Target, DUF968 domain-containing protein: MRKADKSHMNRIAEIGCILCDHLGYGRTPAHLHHIREGQGMSQRASNFLVVPLCPEHHQGNSGVHGLGEKGFYTRYKLSELDLLAMTIEKLYDNIR

Starting antibody Fv, with the heavy chain (HC) and light chain (LC) each numbered sequentially: VH: EVQLQESGPSLVKPSQTLSLTCSVTGVSITLKTGNWIRKFPGNKFEYMGYISFRGDTNYNPSLKSRISFTRDTSKNQFYLKLNSVTTEDTATYYCAIKKPNIWGAGTTVTVSS VL: DVVMTQSPVSLPVSLGDQASISCRSSQSLVDSYGDIYLHWFLQKPGQSPKLLIYKASNRYSGVPDRFSGSGSGTDFTFKISRVEAEDLGVYFCFQQLQLPLTFGGGTKLEIK

This is the structural model for those sequences.
Amino acid sequence: MRKADKSHMNRIAEIGCILCDHLGYGRTPAHLHHIREGQGMSQRASNFLVVPLCPEHHQGNSGVHGLGEKGFYTRYKLSELDLLAMTIEKLYDNIR
Amino acid sequence: EVQLQESGPSLVKPSQTLSLTCSVTGVSITLKTGNWIRKFPGNKFEYMGYISFRGDTNYNPSLKSRISFTRDTSKNQFYLKLNSVTTEDTATYYCAIKKPNIWGAGTTVTVSS
Amino acid sequence: DVVMTQSPVSLPVSLGDQASISCRSSQSLVDSYGDIYLHWFLQKPGQSPKLLIYKASNRYSGVPDRFSGSGSGTDFTFKISRVEAEDLGVYFCFQQLQLPLTFGGGTKLEIK
């Protein structure tokens, strides 16, 4: 893993769960979820296409893996790209 | 720090349209859903509805024929219009973001002839 | 609409007392995944509402541990273990399961 990838992923993890932030629950500890933007979920997936999600919103029944893409959109009206946009916006807010 | 502030008239006559502005500082509303809530005398809150960051609106059915929400991302503002007001619309009006957790301090609107 | 019934309406206390507030909903606030959509907030005079407890029992960031929430289904409780002067104001429960979002009638915490 490149030095820049690790630096980016660490900064994203420091944001906390982006969905909890969106829902107004404050900062919660987060894991990193790789977005399925490209073909195949391989080692070639970019480490810059990550969003921070708490365990519940990542792997839990109300999360992206538990609900699947359609279920997640139905429940939250958010796509993975929406989460990425929110993550990038938050990253810029934290830098300032 | 994120701050919301409601602004508009404090006195509106019956049958007129109430127009309020929610000004947001400290965060861009580009990816935020805006909520409107009002509190009547006697501590009774009523959720009025939301406008999503995509522009989708959801209005409380009790108000659906009379209200509309808009937003302007270049000014970082949400807007409320409530038509045909009566004295029963006298309340403190709040805007809020984050579903909702971050609220403005509210603006009191009196509807009186 | 989901009806939220909050009691008591007024809760006079001495500083250092425990305070307990009840909130009941006309239907379950637990979704099919077990998430509880009941929240508590405080509004002090002239101030914006402040979230204290989310999803029935989770303290919002920066909220002191003397504040707690419990309950599930339709019956919920909010407690302050030792009331301080800064805790005075009106407490509200609020449900986020169904639109329109609905609120309890409030409990005014005041000094005896």
């Amino acid at each position: 893993m490149r030095k820049a990838d690790k630096s980016h992923m660490n900064r994203i993890a420091e944001i906390g769960c982006i969905l909890c932030d969106h829902l107004g629950y404050g900062r919660t500890p987060a894991h990193l979820h790789h977005i399925r933007e490209g073909q195949g979920m391989s080692q070639r997936a970019s480490n810059f296409l990550v969003v921070p999600l708490c365990p519940e919103h990542h792997q839990g029944n109300s999360g992206v893996h538990g609900l699947g893409e359609k279920g997640f959109y139905t429940r939250y009206k958010l796509s993975e790209l929406d989460l990425l946009a929110m993550t990038i916006e938050k990253l810029y807010d934290n830098i300032r | 720090e994120v701050q919301l502030q409601e602004s508009g008239p404090s006195l509106v006559k019956p049958s007129q349209t109430l127009s309020l502005t929610c000004s947001v500082t400290g965060v861009s509303i580009t990816l935020k859903t805006g909520n409107w809530i009002r509190k009547f005398p006697g501590n009774k809150f009523e959720y009025m509805g939301y406008i999503s960051f995509r522009g989708d609106t959801n209005y409380n059915p009790s108000l659906k024929s009379r209200i509309s929400f808009t937003r302007d991302t270049s000014k970082n503002q949400f807007y409320l219009k409530l038509n045909s007001v009566t004295t029963e619309d006298t309340a403190t009006y709040y805007c809020a973001i984050k579903k909702p957790n971050i609220w403005g301090a509210g603006t009191t609107v009196t509807v009186s002839s | 609409d989901v009806v939220m019934t909050q009691s008591p309406v007024s809760l006079p206390v001495s500083l250092g007392d425990q305070a307990s507030i009840s909130c009941r909903s006309s239907q379950s606030l637990v979704d099919s995944y077990g998430d509880i959509y009941l929240h508590w907030f405080l509004q002090k005079p002239g101030q914006s509402p402040k979230l204290l407890i989310y999803k029935a029992s989770n303290r919002y960031s920066g909220v002191p541990d003397r504040f707690s929430g419990s309950g599930s289904g339709t019956d919920f409780t909010f407690k302050i273990s030792r009331v301080e002067a800064e805790d005075l104001g009106v407490y509200f429960c609020f449900q986020q399961l169904q639109l329109p979002l609905t609120f309890g009638g409030g409990t005014k915490l005041e000094i005896k």

All structures and binding effects described here come from computational predictions, not from measurements.

## HC K98E

After HC K98E, the predicted affinity for the target is far lower. In the parent sequence, this CDR-H3 lysine lies against target D21 and G24 and forms a salt bridge with D21, although it is also near the like charge of target K90. The mutant cannot be placed reliably on the target. Repulsion between glutamate and D21 probably outweighs any attraction to K90, and the lysine stays.

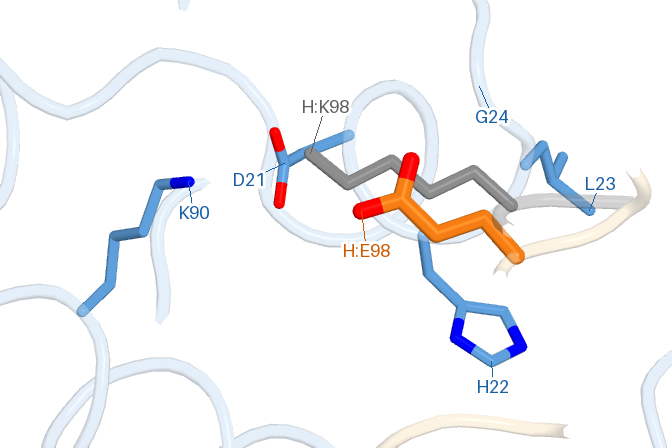
HC K98E with target D21, H22, L23, G24 and K90, showing the old side chain in gray, the new one in orange and target residues in blue. Throughout, dashed lines are the polar contacts of just the one model drawn; only those that persist from model to model count as bonds in the text.

## HC T33D

In a word, the predicted binding of HC T33D is better. Neither threonine nor aspartate at this CDR-H1 position makes a persistent contact with the target. Elsewhere, HC K99 gains packing against target H22, so the benefit may be indirect, but the contacts do not establish its cause. This mutant becomes the parent sequence.

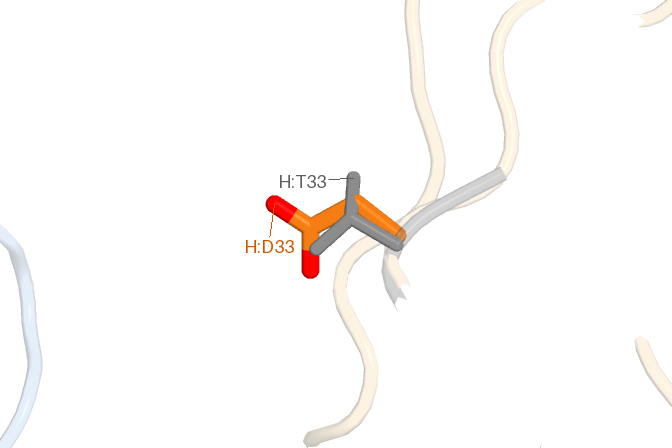
HC T33D, with no target residue near enough to be drawn.

## HC F53L

With HC F53L in place, the antibody is predicted to bind about as before. The CDR-H2 phenylalanine rests on the hydrophobic target residues L78 and M86, whereas leucine only grazes these two, K77 and D82. Around target E89, HC S28 gains a backbone hydrogen bond and HC L31 gains packing, while HC K32 loses its salt bridge. These changes may offset one another. The substitution is not carried forward.

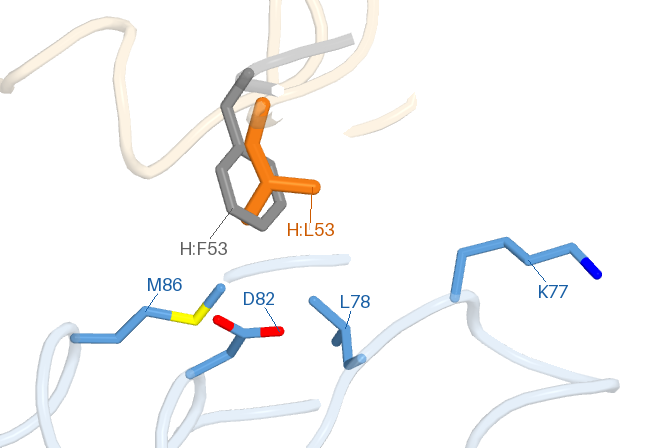
HC F53L with target K77, L78, D82 and M86.

## HC F53Y

After HC F53Y, the computed affinity is lower. Tyrosine keeps the contact with target M86 and forms a hydrogen bond to D82, but it no longer packs against L78. Accommodating the hydroxyl may draw the ring away from the hydrophobic surface, at a cost that the hydrogen bond does not repay. The parent sequence is unchanged.

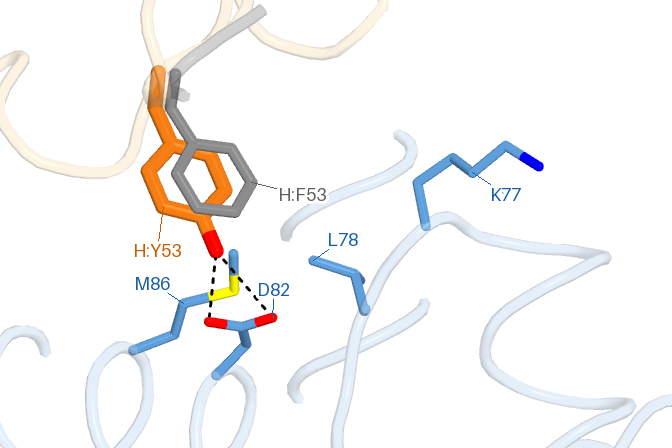
HC F53Y with target K77, L78, D82 and M86.

## LC Y37F

For LC Y37F, the prediction amounts to an improvement. The CDR-L1 tyrosine forms a hydrogen bond to target R75, while phenylalanine, lacking the hydroxyl, makes only marginal contact with it. No new interaction explains the gain. One possibility is that the hydrogen bond is worth less than the cost of removing water from the hydroxyl. The substitution joins HC T33D in the parent sequence.

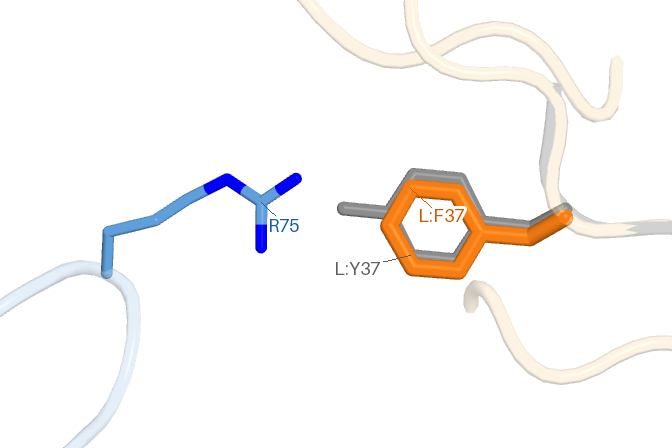
LC Y37F beside target R75.

## HC F53S

Once HC F53S is introduced, the antibody is expected to bind far more loosely. In the current parent sequence, the phenylalanine lies against target L78, D82 and M86. The mutant yields no dependable binding geometry, so its contacts cannot be assigned. Serine is probably too small and polar to cover this largely hydrophobic patch, and it is not retained.

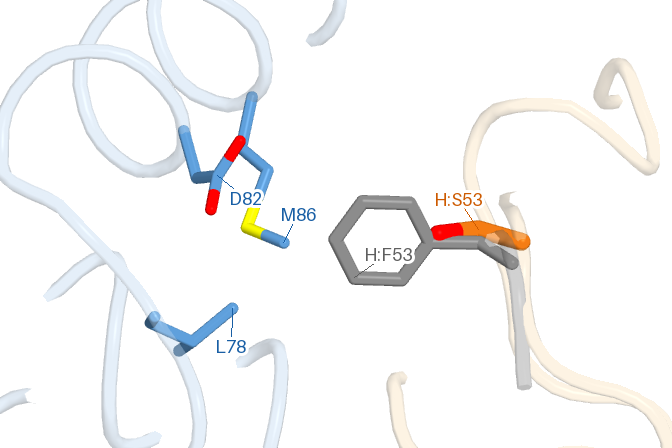
HC F53S overlaid on the pose of the parent sequence, with target L78, D82 and M86.

## HC F53I

After HC F53I, the modelled affinity is lower. Isoleucine preserves packing against target D82 but loses it against L78 and M86. Because its isomer leucine is tolerated, shape appears to matter as well as hydrophobicity, and branching next to the backbone may fit poorly here. Phenylalanine remains.

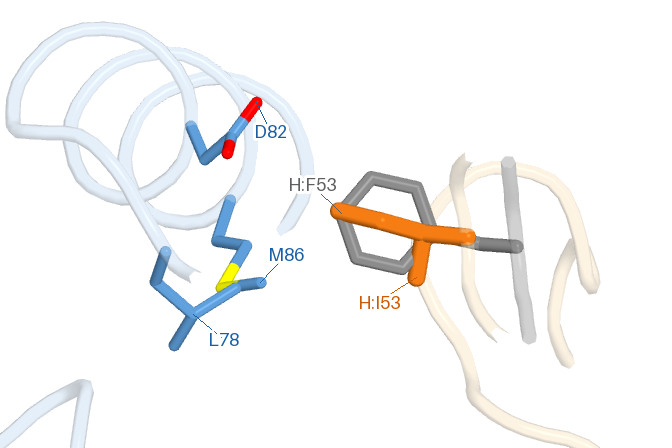
HC F53I with target L78, D82 and M86.

## HC L31F

The predicted effect of HC L31F is best summed up as neutral. Both side chains at this CDR-H1 position sit against target A85 and M86, so the larger ring finds no additional partner. The salt bridge between HC K32 and target E89 is lost with no evident net penalty. The parent sequence keeps leucine.

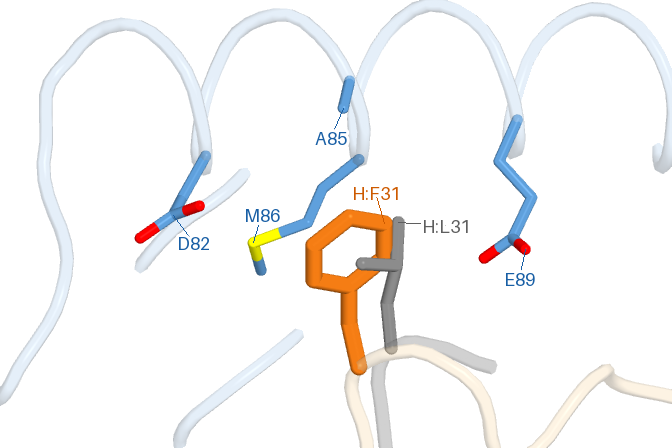
HC L31F with target D82, A85, M86 and E89.

## LC S32K and LC Y60K

Once LC S32K and LC Y60K are made together, the antibody is predicted to bind more tightly. LC position 32, in CDR-L1, has no lasting target contact as either serine or lysine. In CDR-L2, LC K60 packs against target Y25 and G26 as the tyrosine does, plausibly through the hydrocarbon part of its side chain.

Elsewhere, HC K98 gains a hydrogen bond to the backbone of target D21 and packing against H22, while HC N101 loses its hydrogen bond to the backbone of target G24. Neither substitution is tested alone, so the gain cannot be assigned to either. Both enter the parent sequence.

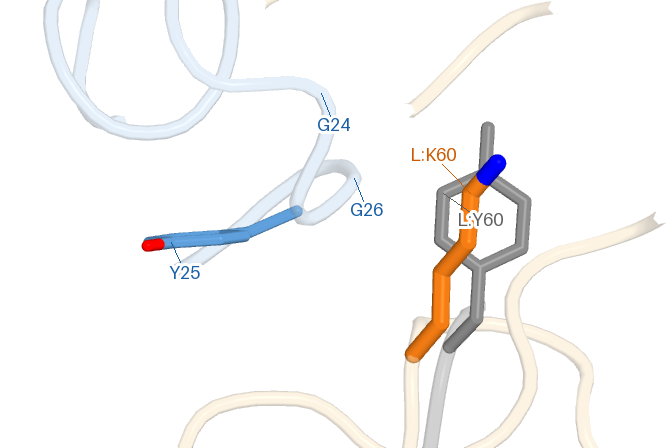
LC Y60K with target G24, Y25 and G26.

## LC Y54I

After LC Y54I, the computed affinity is far lower. Although LC Y54 belongs to the framework, it packs directly against target Y25. With isoleucine, the arrangement of the complex is too uncertain to interpret. A branched aliphatic side chain may be unable to replace the broad surface of an aromatic ring, and the tyrosine is kept.

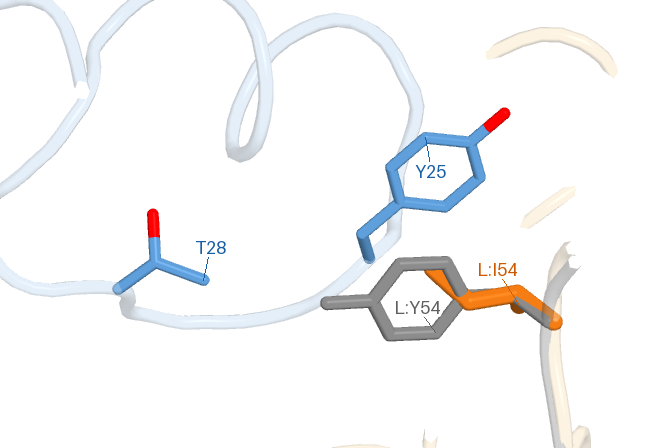
LC Y54I overlaid on the pose of the parent sequence, with target Y25 and T28.

## LC Y33L

In a word, LC Y33L is predicted to be neutral. The CDR-L1 tyrosine contacts target N61, L67 and R75. Leucine keeps the R75 contact and exchanges the others for S62, which suggests that an aromatic ring is dispensable at this position. The parent sequence is unchanged.

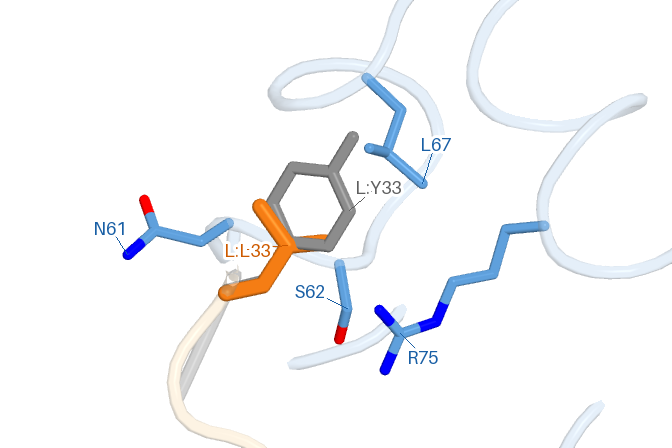
LC Y33L with target N61, S62, L67 and R75.

## LC Y54A

With LC Y54A in place, the antibody is expected to bind far more loosely. Alanine still contacts target Y25, but a methyl group offers much less surface than the tyrosine ring. Together with the isoleucine result, this suggests that the size and shape of the contact matter, although a role for the hydroxyl is not excluded. Tyrosine again stays.

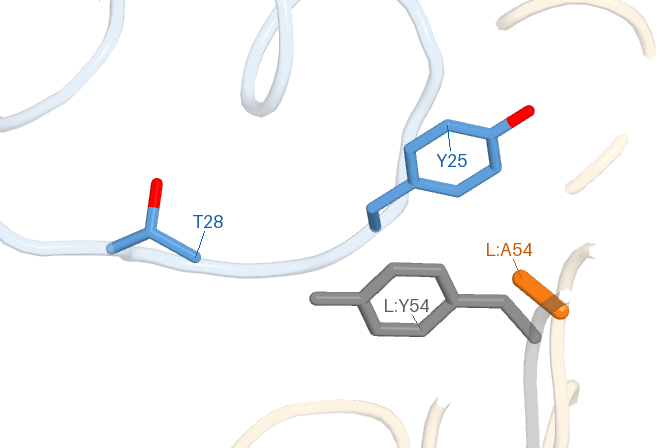
LC Y54A with target Y25 and T28.

## HC K99P and LC S61L

After HC K99P and LC S61L together, the predicted affinity is far lower. In CDR-H3, lysine packs against target L23, which proline only brushes. In CDR-L2, serine lightly touches target Y25 and R27, and leucine keeps only the faint R27 contact.

The mutant also loses the packing of HC R54 against target Y73 and of LC K60 against target G26, along with a hydrogen bond from HC N101 to the backbone of target L23. It gains a backbone hydrogen bond from HC S28 to target E89 and packing of LC H39 against target Y25. Proline restricts the backbone and could distort CDR-H3, but the effects of the two substitutions cannot be separated. Neither is retained.

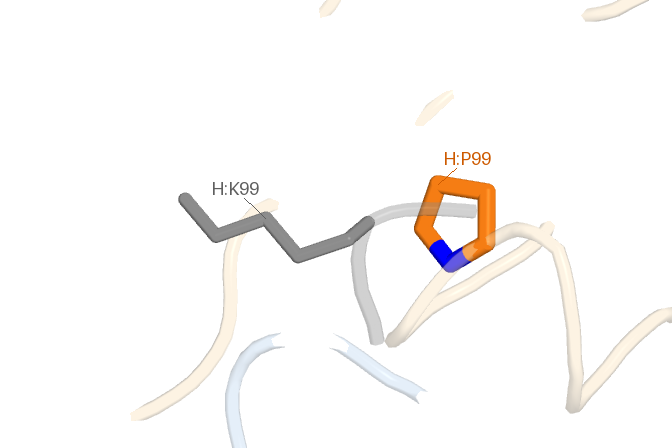
HC K99P, with the earlier binder overlaid on the new pose and no target residue near enough to be drawn.

## LC Y33W

The computed effect of LC Y33W is essentially neutral. Tryptophan maintains the tyrosine's packing against target L67 and R75 but not against N61. Tyrosine, leucine and tryptophan all reach R75 and fare similarly, so this site appears to accept a range of bulky side chains. The substitution is not carried forward.

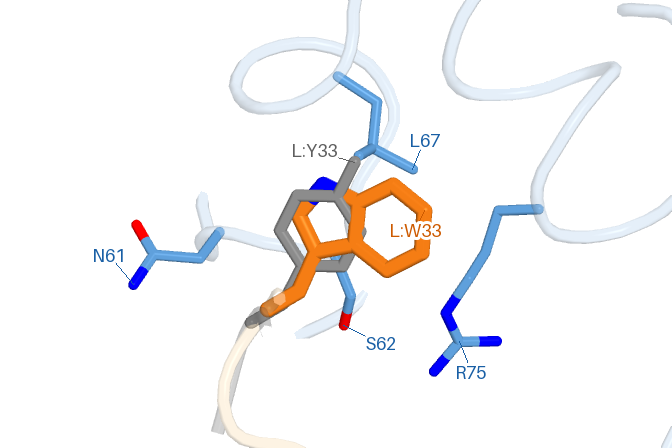
LC Y33W with target N61, S62, L67 and R75.

## HC S28D

Once HC S28D is introduced, the antibody is predicted to bind more loosely. The CDR-H1 serine makes only glancing contact with target E89. Aspartate places a negative charge near that glutamate, and repulsion is the likely cause of the loss. The parent sequence keeps serine.

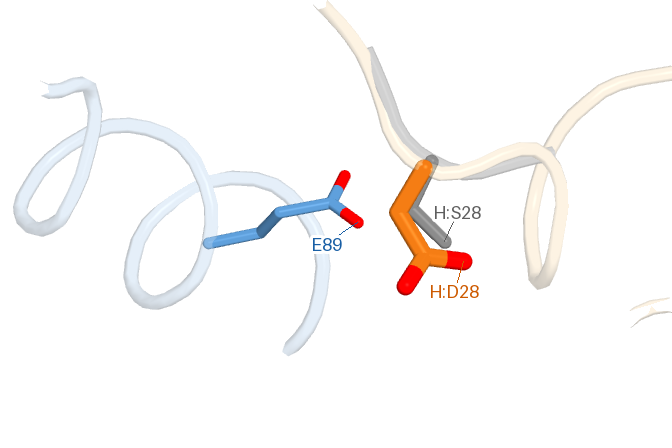
HC S28D beside target E89.

## HC K99F

After HC K99F, the modelled affinity is higher. The lysine packs against target L23, whereas phenylalanine only skims L23 and G24. Elsewhere, HC F53 gains packing against target M86, while HC K98 loses its hydrogen bond to the backbone of target D21 and its packing against H22 and G24. These contacts do not readily explain the gain, which may reflect a change in the shape or charge of CDR-H3. The substitution is kept.

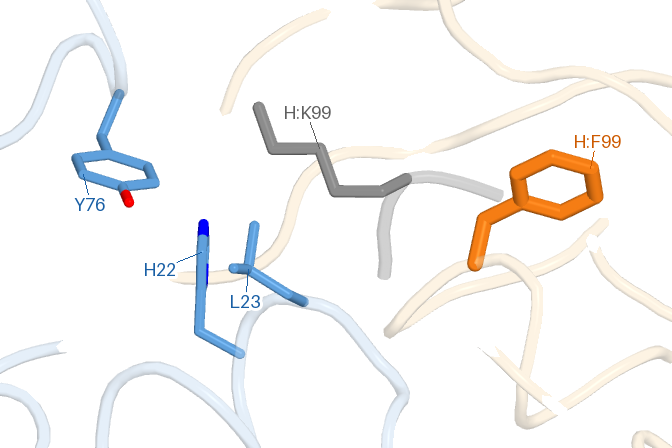
HC K99F with target H22, L23 and Y76.

## Final design and target preferences

The best design combines HC T33D and K99F with LC S32K, Y37F and Y60K. Its predicted binding is far better than that of the starting Fv, and its interface is modelled with confidence.

Final sequence: VH: EVQLQESGPSLVKPSQTLSLTCSVTGVSITLKDGNWIRKFPGNKFEYMGYISFRGDTNYNPSLKSRISFTRDTSKNQFYLKLNSVTTEDTATYYCAIKFPNIWGAGTTVTVSS VL: DVVMTQSPVSLPVSLGDQASISCRSSQSLVDKYGDIFLHWFLQKPGQSPKLLIYKASNRKSGVPDRFSGSGSGTDFTFKISRVEAEDLGVYFCFQQLQLPLTFGGGTKLEIK

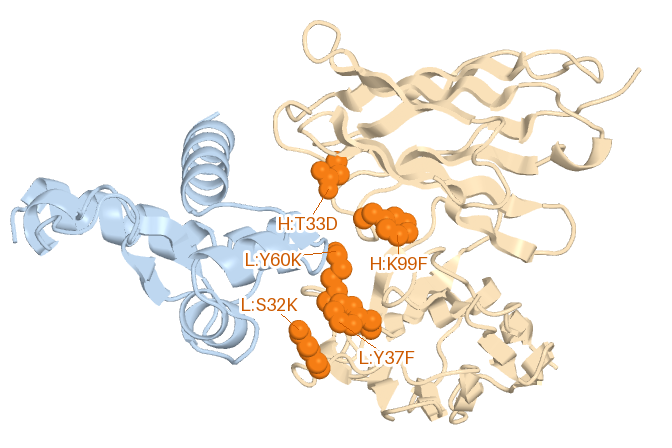
The final complex, with the target in pale blue, the binder in pale orange and the side chains that differ from the start as orange spheres.

The predictions favor a binder that keeps lysine at HC 98 opposite target D21, tyrosine at LC 54 against target Y25, and phenylalanine at HC 53 on target L78, D82 and M86, with leucine a tolerated alternative at that last site. Further salt bridges, from positions not varied here, link HC K32 to target E89, HC R54 to target D82, LC D31 and D35 to target R75, and LC K55 to target E56.

Packing is more permissive at HC 31, where leucine or phenylalanine covers target A85 and M86, and at LC 33, where tyrosine, leucine or tryptophan meets target R75. The predictions also favor aspartate at HC 33 and phenylalanine at HC 99 and LC 37, despite little or no direct contact, as well as lysines at LC 32 and 60 taken as a pair.

They disfavor acidic side chains facing target D21 or E89, isoleucine or alanine at LC 54, the combination of HC K99P with LC S61L, and hydroxyl-bearing or beta-branched side chains at HC 53.